Reading a helical binding site through a nanobody's mutations

The target is a homeodomain-like domain, a small fold built of helices. The site on it poses a mixed chemical problem: greasy side chains lie among acidic and basic ones, so a binder has to cover the greasy patches without leaving charged or polar groups poorly matched. The binder is a nanobody, which reaches the target through three variable loops, CDR1, CDR2 and CDR3. All structures and outcomes here are computed: each effect is a structure prediction model's judgement of the interface, and no experiment has confirmed any of them.

Each trial alters the best design so far, called the incumbent. Numbering runs sequentially along each chain shown, not by an antibody scheme.

Target sequence: MSNPKHDWYGHAVKQVKKYPDKLIAENTAQSALWMYAINKAIKQTEGMDNGEDRMKAVQLVYFEDRYTIAGAADKLGYAEMTIRRWLSAFANLAGEYAGY

Starting nanobody sequence: QVQLQESGGGLVQPGGSLRLSCAASGFFSLMQSVGWFRQAPGKEREFVAASILSDGSTNYADSVKGRFTISTDNAKNTVYLQMNSLNSGDTAVYYCAASYVKALRYPPPLAFTYWGQGTQVTVSS

Problem: Trial 1 makes one mutation in CDR3, tyrosine 114 to isoleucine. Does it give the target a stronger partner than the starting design?

Solution: Yes, a stronger partner is predicted, and the variant becomes the incumbent. Tyr114 hydrogen-bonds to target Glu46 and packs against it; Ile114 has no lasting contact of its own. Nearby, binder Tyr106 gains target Ile24, while Tyr100 loses its packing on Glu46 and Leu110 loses Met35. These contacts don't explain the gain.

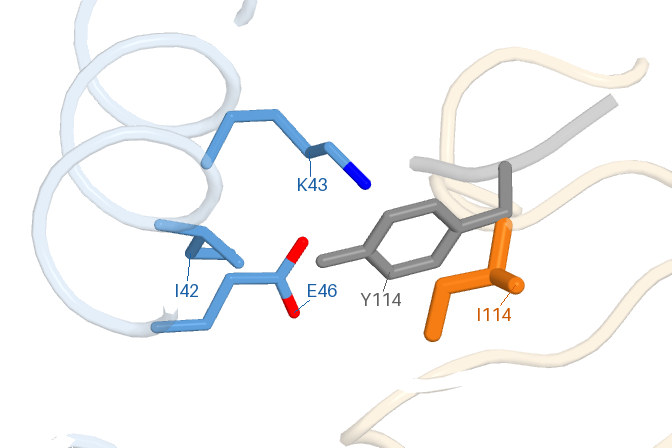
Tyrosine 114 to isoleucine near target Ile42, Lys43 and Glu46, with the old side chain gray, the new one orange and the target's residues blue. Dashes in these pictures mark polar contacts in a single prediction; a bond that most other predictions lack is treated as absent in the text.

Problem: Trial 2 combines phenylalanine 27 to tryptophan in CDR1 with valine 101 to isoleucine and tyrosine 106 to phenylalanine in CDR3. Do they make the binder stick better to the target?

Solution: No, binding is predicted to become much worse, and the incumbent stays. In the incumbent, Phe27 lies on target Gly51 and Glu52, Val101 on Tyr19, Pro20 and Phe63, and Tyr106 on Asp21 and Ile24. The model finds no trustworthy placement for the variant, so there are no new contacts to read, and the three mutations can't be told apart.

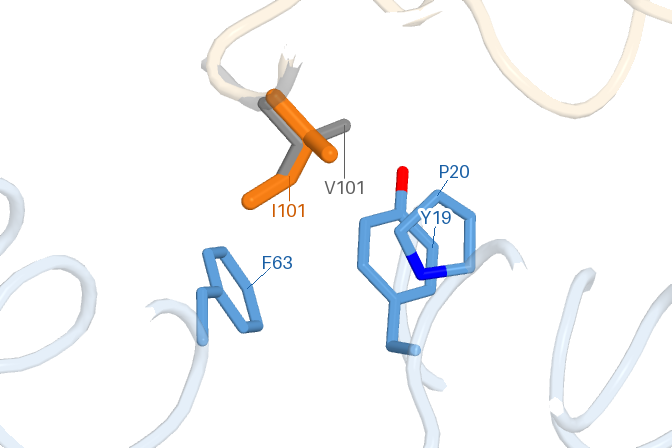
Valine 101 to isoleucine near target Tyr19, Pro20 and Phe63.

Problem: Trial 3 tests phenylalanine 27 to histidine alone, in CDR1. Does it strengthen or weaken the complex with the target?

Solution: The prediction is that it weakens it, and the incumbent stays. Phe27 packs on target Gly51 and Glu52. His27 keeps Glu52, adding a hydrogen bond to it, but loses Gly51. Histidine is smaller and more polar than phenylalanine, so the new hydrogen bond probably doesn't repay the greasy surface given up.

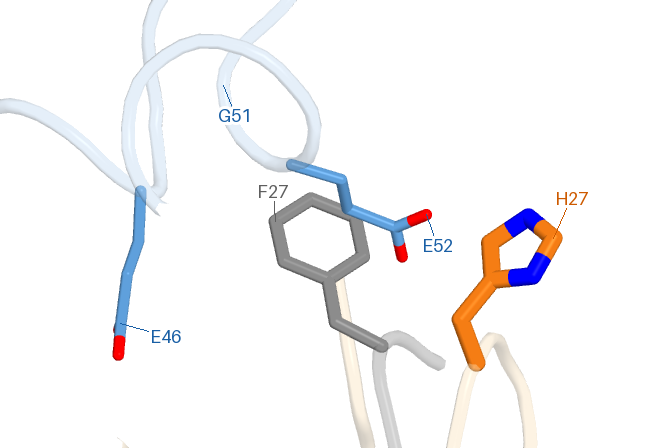
Phenylalanine 27 to histidine near target Glu46, Gly51 and Glu52.

Problem: Trial 4 makes three mutations in CDR3: valine 101 to tyrosine, threonine 113 to isoleucine, and isoleucine 114 back to tyrosine. Does the variant retain, exceed or fall short of the incumbent's binding?

Solution: It is predicted to exceed it, and becomes the incumbent. Position 101 trades target Tyr19 and Phe63 for Asp21 while keeping Pro20. Ile113 adds Ile42 and Lys43 to the Asn39 contact that Thr113 had. Tyr114 recovers its hydrogen bond to Glu46 and also packs on Glu46 and Lys43. The larger side chains at 101 and 113 may help by offering more surface, but the trial doesn't separate the three.

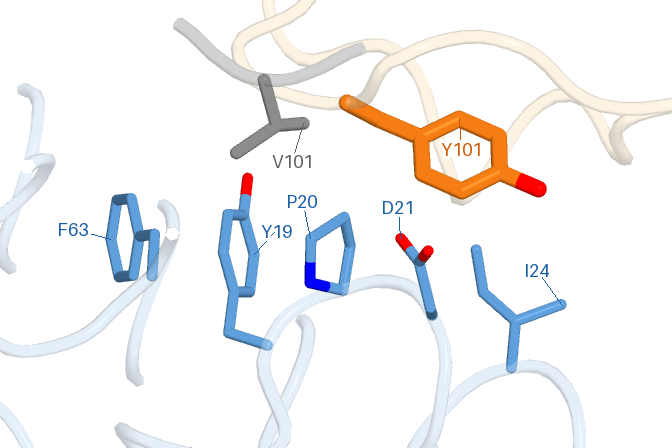
Valine 101 to tyrosine near target Tyr19, Pro20, Asp21, Ile24 and Phe63.

Problem: Trial 5 changes CDR1 with leucine 30 to glutamine. Had the designers chosen it, would the binder have held onto the target more firmly?

Solution: No, far less firmly, by the model's prediction, so the incumbent stays. Leu30 packs on target Glu52 and Lys56. With Gln30 the model settles on no reliable arrangement, leaving no replacement contacts to judge. Glutamine is polar where leucine is greasy, which is the likely source of the loss.

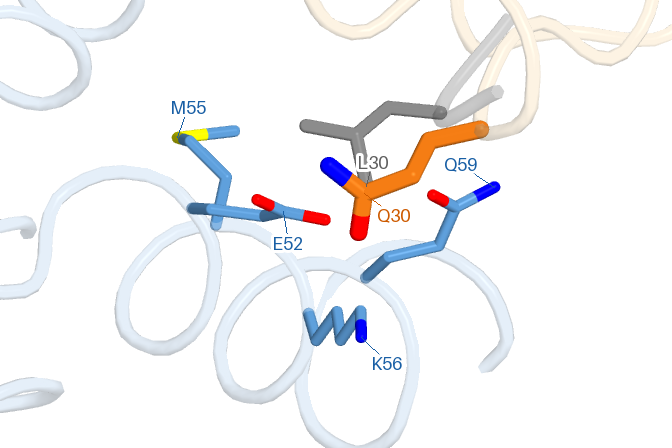
Leucine 30 to glutamine near target Glu52, Met55, Lys56 and Gln59.

Problem: Trial 6 combines three CDR3 mutations: tyrosine 101 to valine, alanine 103 to asparagine, and isoleucine 113 to threonine. Is the result a stronger partner for the target than the incumbent?

Solution: No, a much weaker one is predicted, and the incumbent stays. Val101 returns to target Tyr19, Pro20 and Phe63, giving up Asp21. Asn103 only grazes Pro20 and Asp21. Thr113 gains hydrogen bonds to Tyr19 and Asn39 and still touches Ile42 and Lys43. The new hydrogen bonds evidently don't rescue the prediction, but which mutation does the harm stays open.

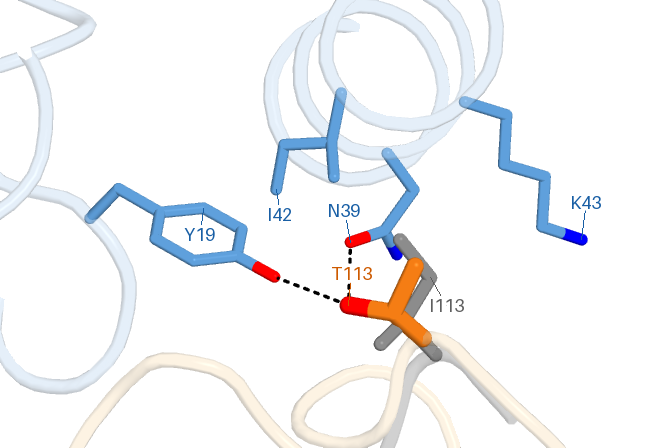
Isoleucine 113 to threonine near target Tyr19, Asn39, Ile42 and Lys43.

Problem: Trial 7 returns to CDR1 with leucine 30 to tyrosine. Does this make the binder stick better to the target?

Solution: No, it is predicted to make binding much worse, and the incumbent stays. Leu30 touches target Glu52 and Lys56; Tyr30 keeps only Lys56. Elsewhere, Phe27 loses Glu46, Tyr100 loses Phe63 and Tyr101 loses Asp21, while Leu104 gains Ile24. Tyrosine is bulkier than leucine, and its size may be what disturbs the neighboring contacts.

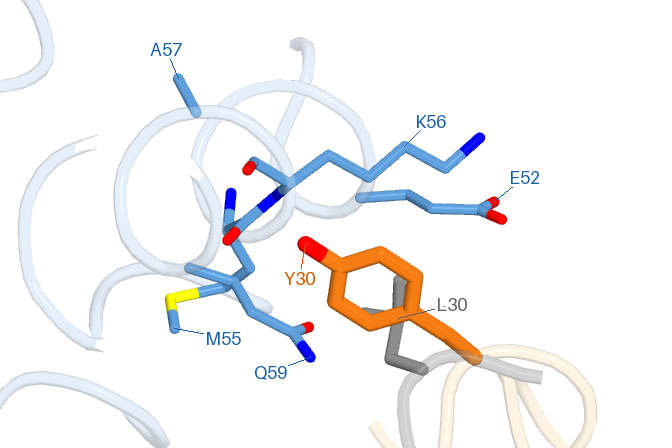
Leucine 30 to tyrosine near target Glu52, Met55, Lys56, Ala57 and Gln59.

Problem: Trial 8 combines serine 33 to leucine in CDR1 with isoleucine 52 to threonine and serine 54 to arginine in CDR2. Do these mutations strengthen or weaken the complex?

Solution: They are predicted to strengthen it, and the variant becomes the incumbent. None of the three positions has a lasting target contact before or after. The changes appear elsewhere: Phe27 gains target Gly51, Leu30 gains Met55 and Tyr100 gains Tyr19, while Leu30 loses Glu52, Gln32 loses Gln59 and Tyr100 loses a hydrogen bond to Glu46. Any benefit is probably indirect, and it can't be assigned to one mutation.

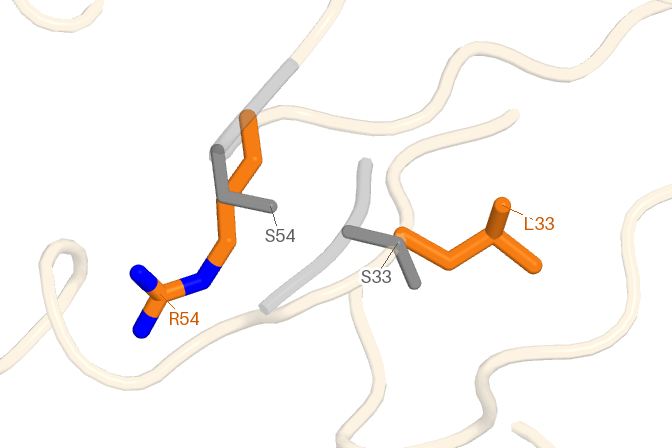
Serine 54 to arginine and serine 33 to leucine, with no target residue close enough to be drawn.

Problem: Trial 9 places a charge in CDR3 with alanine 103 to arginine. Does the variant retain, exceed or fall short of the incumbent's binding?

Solution: It is predicted to retain it, at about the same level, so the incumbent stays. Ala103 makes a backbone hydrogen bond to target Asp21. Arg103 has only a marginal contact with that residue, and neighboring Lys102 stops packing on it. Arginine's positive charge near the acidic Asp21 may offset part of what is lost.

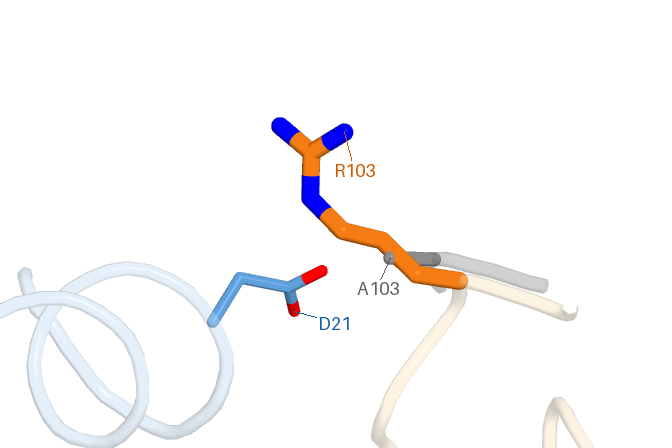
Alanine 103 to arginine near target Asp21.

Problem: Trial 10 makes the CDR3 mutation tyrosine 100 to serine. Would the binder have held on more firmly with it?

Solution: No, far less firmly, according to the prediction, and the incumbent stays. Tyr100 packs on target Tyr19, Pro20, Ile42, Gln59 and Phe63; Ser100 has only a faint contact with Gln59. Leu30 and Lys102 also lose backbone hydrogen bonds, to Gln59 and Asp21. Serine is small and has no aromatic ring, so it probably can't cover the same greasy surface.

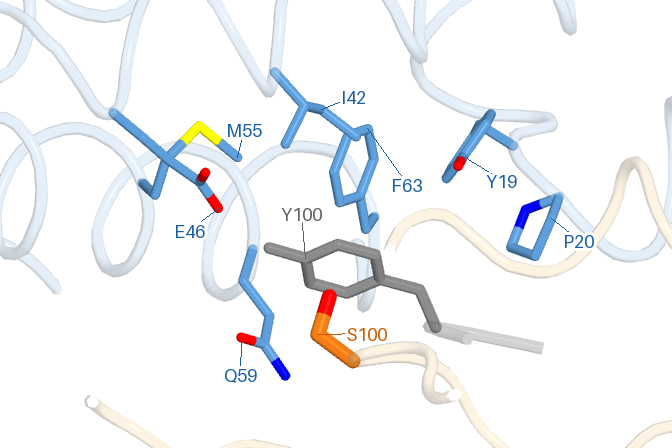
Tyrosine 100 to serine near target Tyr19, Pro20, Ile42, Glu46, Met55, Gln59 and Phe63.

Problem: Trial 11 tests leucine 30 to phenylalanine in CDR1. Does it give the target a stronger partner than the incumbent?

Solution: No, a weaker one is predicted, and the incumbent stays. Leu30 packs on target Met55 and Lys56 and makes a backbone hydrogen bond to Gln59. Phe30 packs on Lys56 and Gln59 but loses Met55 and that hydrogen bond. Phenylalanine is greasy too, so its greater size is the likelier difficulty.

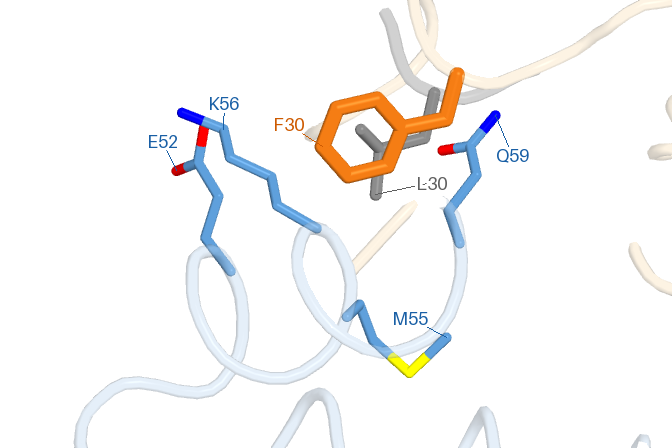
Leucine 30 to phenylalanine near target Glu52, Met55, Lys56 and Gln59.

Problem: Trial 12 tests leucine 110 to lysine in CDR3. Does the binder stick better to the target?

Solution: No, binding is predicted to stay roughly where it is, so the incumbent stays. Leu110 packs on target Ile24 and Ala32. Lys110 keeps Ile24, loses Ala32 and gains a hydrogen bond to Asn27. That polar contact may make up for the greasy one.

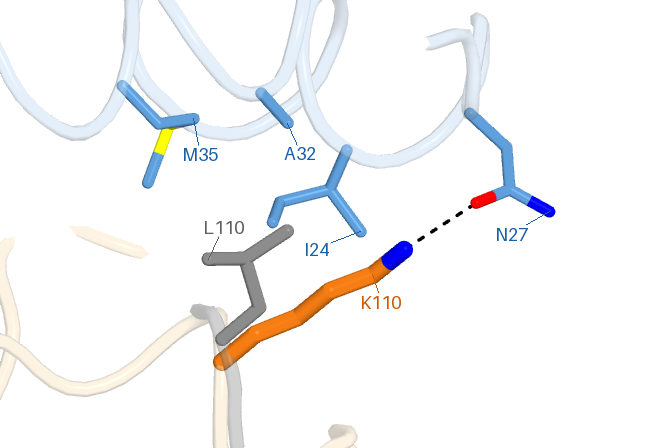
Leucine 110 to lysine near target Ile24, Asn27, Ala32 and Met35.

Problem: Trial 13 combines leucine 30 to asparagine in CDR1 with tyrosine 101 to phenylalanine and alanine 111 to valine in CDR3. Do they strengthen or weaken the complex?

Solution: They are predicted to weaken it badly, and the incumbent stays. Asn30 has only slight contacts with target Glu52, Met55, Lys56 and Gln59, and Leu30's backbone hydrogen bond is gone. Phe101 still packs on Pro20, Asp21 and Ile24, and Val111 still packs on Ile24. Lys102 loses its contacts with Asp21. The small, polar asparagine is a plausible culprit, but the trial doesn't isolate it.

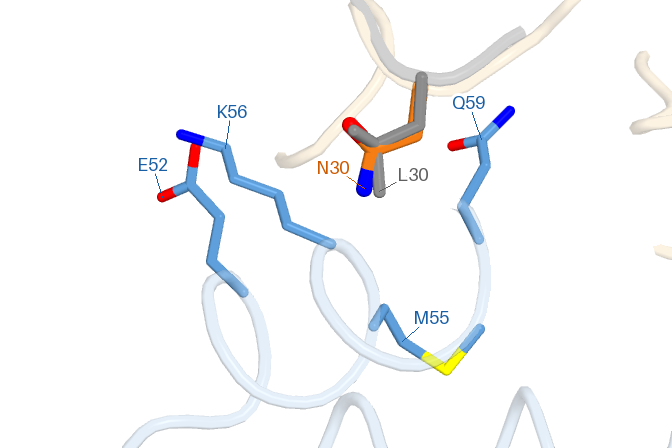
Leucine 30 to asparagine near target Glu52, Met55, Lys56 and Gln59.

Problem: Trial 14 tests tyrosine 100 to aspartate in CDR3. Does the variant retain, exceed or fall short of the incumbent's binding?

Solution: It is predicted to fall far short, and the incumbent stays. Tyr100 covers target Tyr19, Pro20, Ile42, Gln59 and Phe63. The model offers no dependable placement for the aspartate variant, so its contacts can't be compared. A small, negatively charged side chain is likely a poor substitute for an aromatic one on this largely greasy patch.

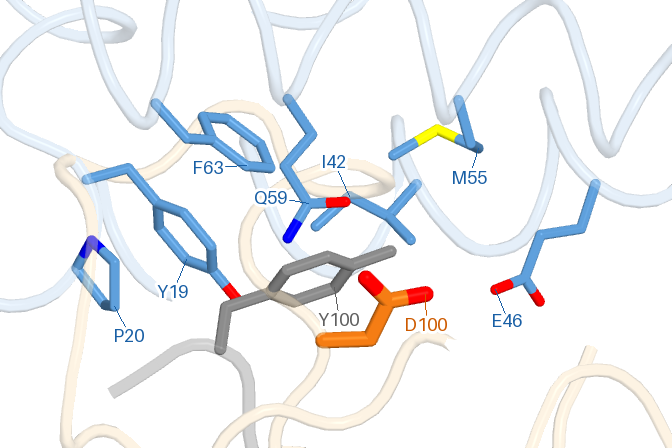
Tyrosine 100 to aspartate, laid onto the earlier design's pose, near target Tyr19, Pro20, Ile42, Glu46, Met55, Gln59 and Phe63.

Problem: Trial 15 combines leucine 30 to phenylalanine and glutamine 32 to methionine in CDR1 with alanine 111 to leucine in CDR3. Would the binder have held on more firmly?

Solution: No, far less firmly, the model predicts, and the incumbent stays. Leu30 packs on target Met55 and Lys56, Gln32 lies only at the edge of Gln59 and Glu64, and Ala111 packs on Ile24. The variant has no settled predicted arrangement. Phe30 alone already looks unfavorable, but the larger drop here can't be divided among the three.

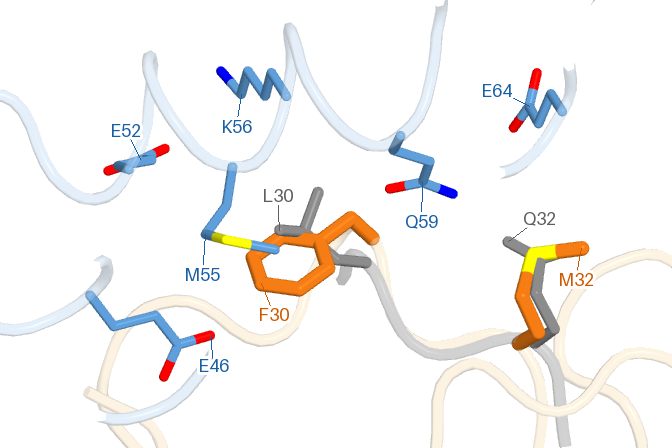
Leucine 30 to phenylalanine and glutamine 32 to methionine near target Glu46, Glu52, Met55, Lys56, Gln59 and Glu64.

Problem: Trial 16 tests proline 107 to valine in CDR3. Is the result a stronger partner for the target than the incumbent?

Solution: Yes, a stronger partner is predicted, and the variant becomes the incumbent. Neither Pro107 nor Val107 has a lasting target contact. The one gain is next door, where Tyr106 now packs on target Ile24. Valine lacks proline's rigid ring, so the loop may adjust more easily, though the contacts alone don't prove this.

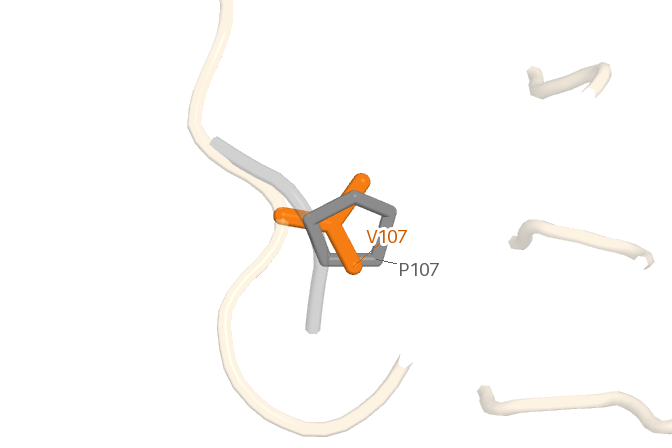
Proline 107 to valine, with no target residue close enough to be drawn.

Problem: Trial 17 tests tyrosine 100 to serine again, now beside Val107. Does it make the binder stick better to the target?

Solution: No, it is predicted to make binding much worse, and the incumbent stays. Tyr100 still packs on target Tyr19, Pro20, Ile42, Gln59 and Phe63. This time the serine variant has no reliable predicted placement at all. The loss of a large aromatic side chain again seems the likeliest reason.

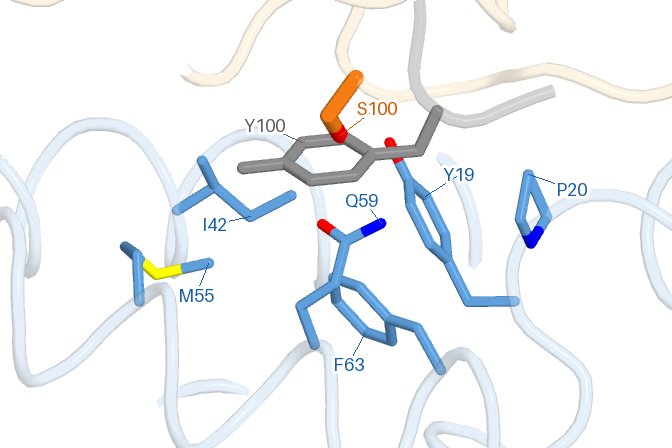
Tyrosine 100 to serine near target Tyr19, Pro20, Ile42, Met55, Gln59 and Phe63.

Problem: Trial 18 combines leucine 30 to proline in CDR1 with proline 108 to valine and leucine 110 to phenylalanine in CDR3. Do they strengthen or weaken the complex?

Solution: They are predicted to weaken it, and the incumbent stays. Pro30 keeps the backbone hydrogen bond to target Gln59 but loses the packing on Met55 and Lys56. Val108 loses Pro108's contact with Ile24. Phe110 keeps Ala32 and Met35 but loses Ile24 and Tyr36. Greasy contact shrinks at all three positions, which may explain the result without singling one out.

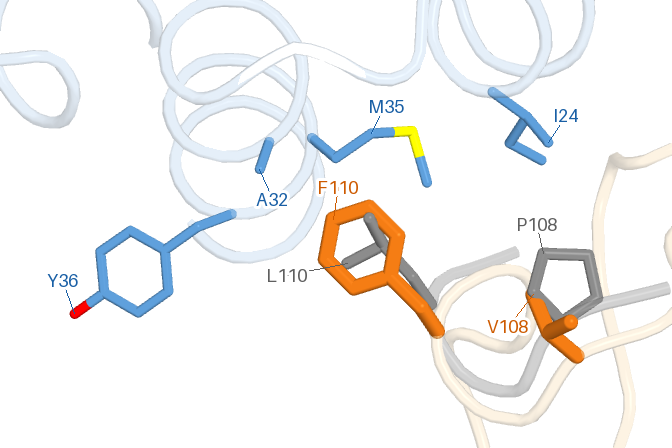
Leucine 110 to phenylalanine and proline 108 to valine near target Ile24, Ala32, Met35 and Tyr36.

The best design overall is the one from trial 16, predicted to be far better than the start. It differs by six mutations: serine 33 to leucine, isoleucine 52 to threonine, serine 54 to arginine, valine 101 to tyrosine, proline 107 to valine and threonine 113 to isoleucine.

Final nanobody sequence: QVQLQESGGGLVQPGGSLRLSCAASGFFSLMQLVGWFRQAPGKEREFVAASTLRDGSTNYADSVKGRFTISTDNAKNTVYLQMNSLNSGDTAVYYCAASYYKALRYVPPLAFIYWGQGTQVTVSS

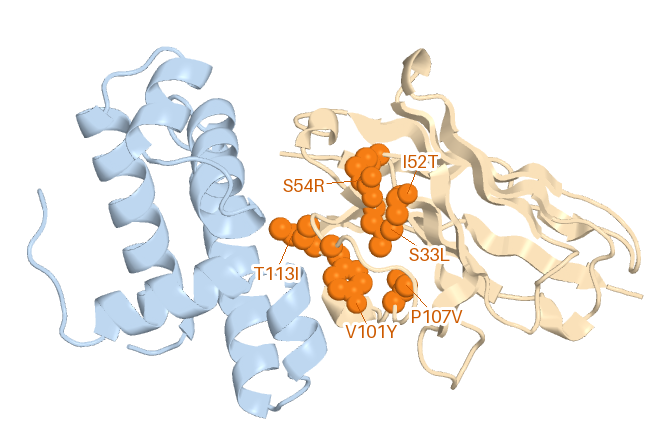
The whole final complex, with the target pale blue, the binder pale orange and the side chains that differ from the start shown as orange spheres.

What does this target want from a binder? The predictions favor a large aromatic side chain at binder position 100, where tyrosine covers target Tyr19, Pro20, Ile42, Gln59 and Phe63; serine and aspartate both cost a great deal. At position 30 they favor leucine, compact and greasy, against Met55 and Lys56. Glutamine and tyrosine are far worse there on their own, and phenylalanine is worse, so both polar and bulkier replacements are best avoided. At position 27, phenylalanine is preferred to histidine, while tryptophan has been tried only in company.

Tyrosine at 101 and isoleucine at 113 belong to the best design and add contacts with Asp21 and with Ile42 and Lys43, but both were only ever changed alongside other mutations, so their separate worth is uncertain. Position 114 is less clear still: isoleucine helps in one setting, yet tyrosine returns in a better combination. Lys102 pairs its positive charge with acidic Asp21, a match worth keeping, though no trial changes it directly.

Some positions look tolerant: arginine at 103 and lysine at 110 each leave the prediction about level. Around Ile24, the final design relies on Tyr106, Pro108, Leu110 and Ala111, and the combinations that alter 108 or 111 all fare worse, without showing which change is to blame. Finally, valine at 107 improves the prediction without touching the target, so positions behind the interface deserve testing too.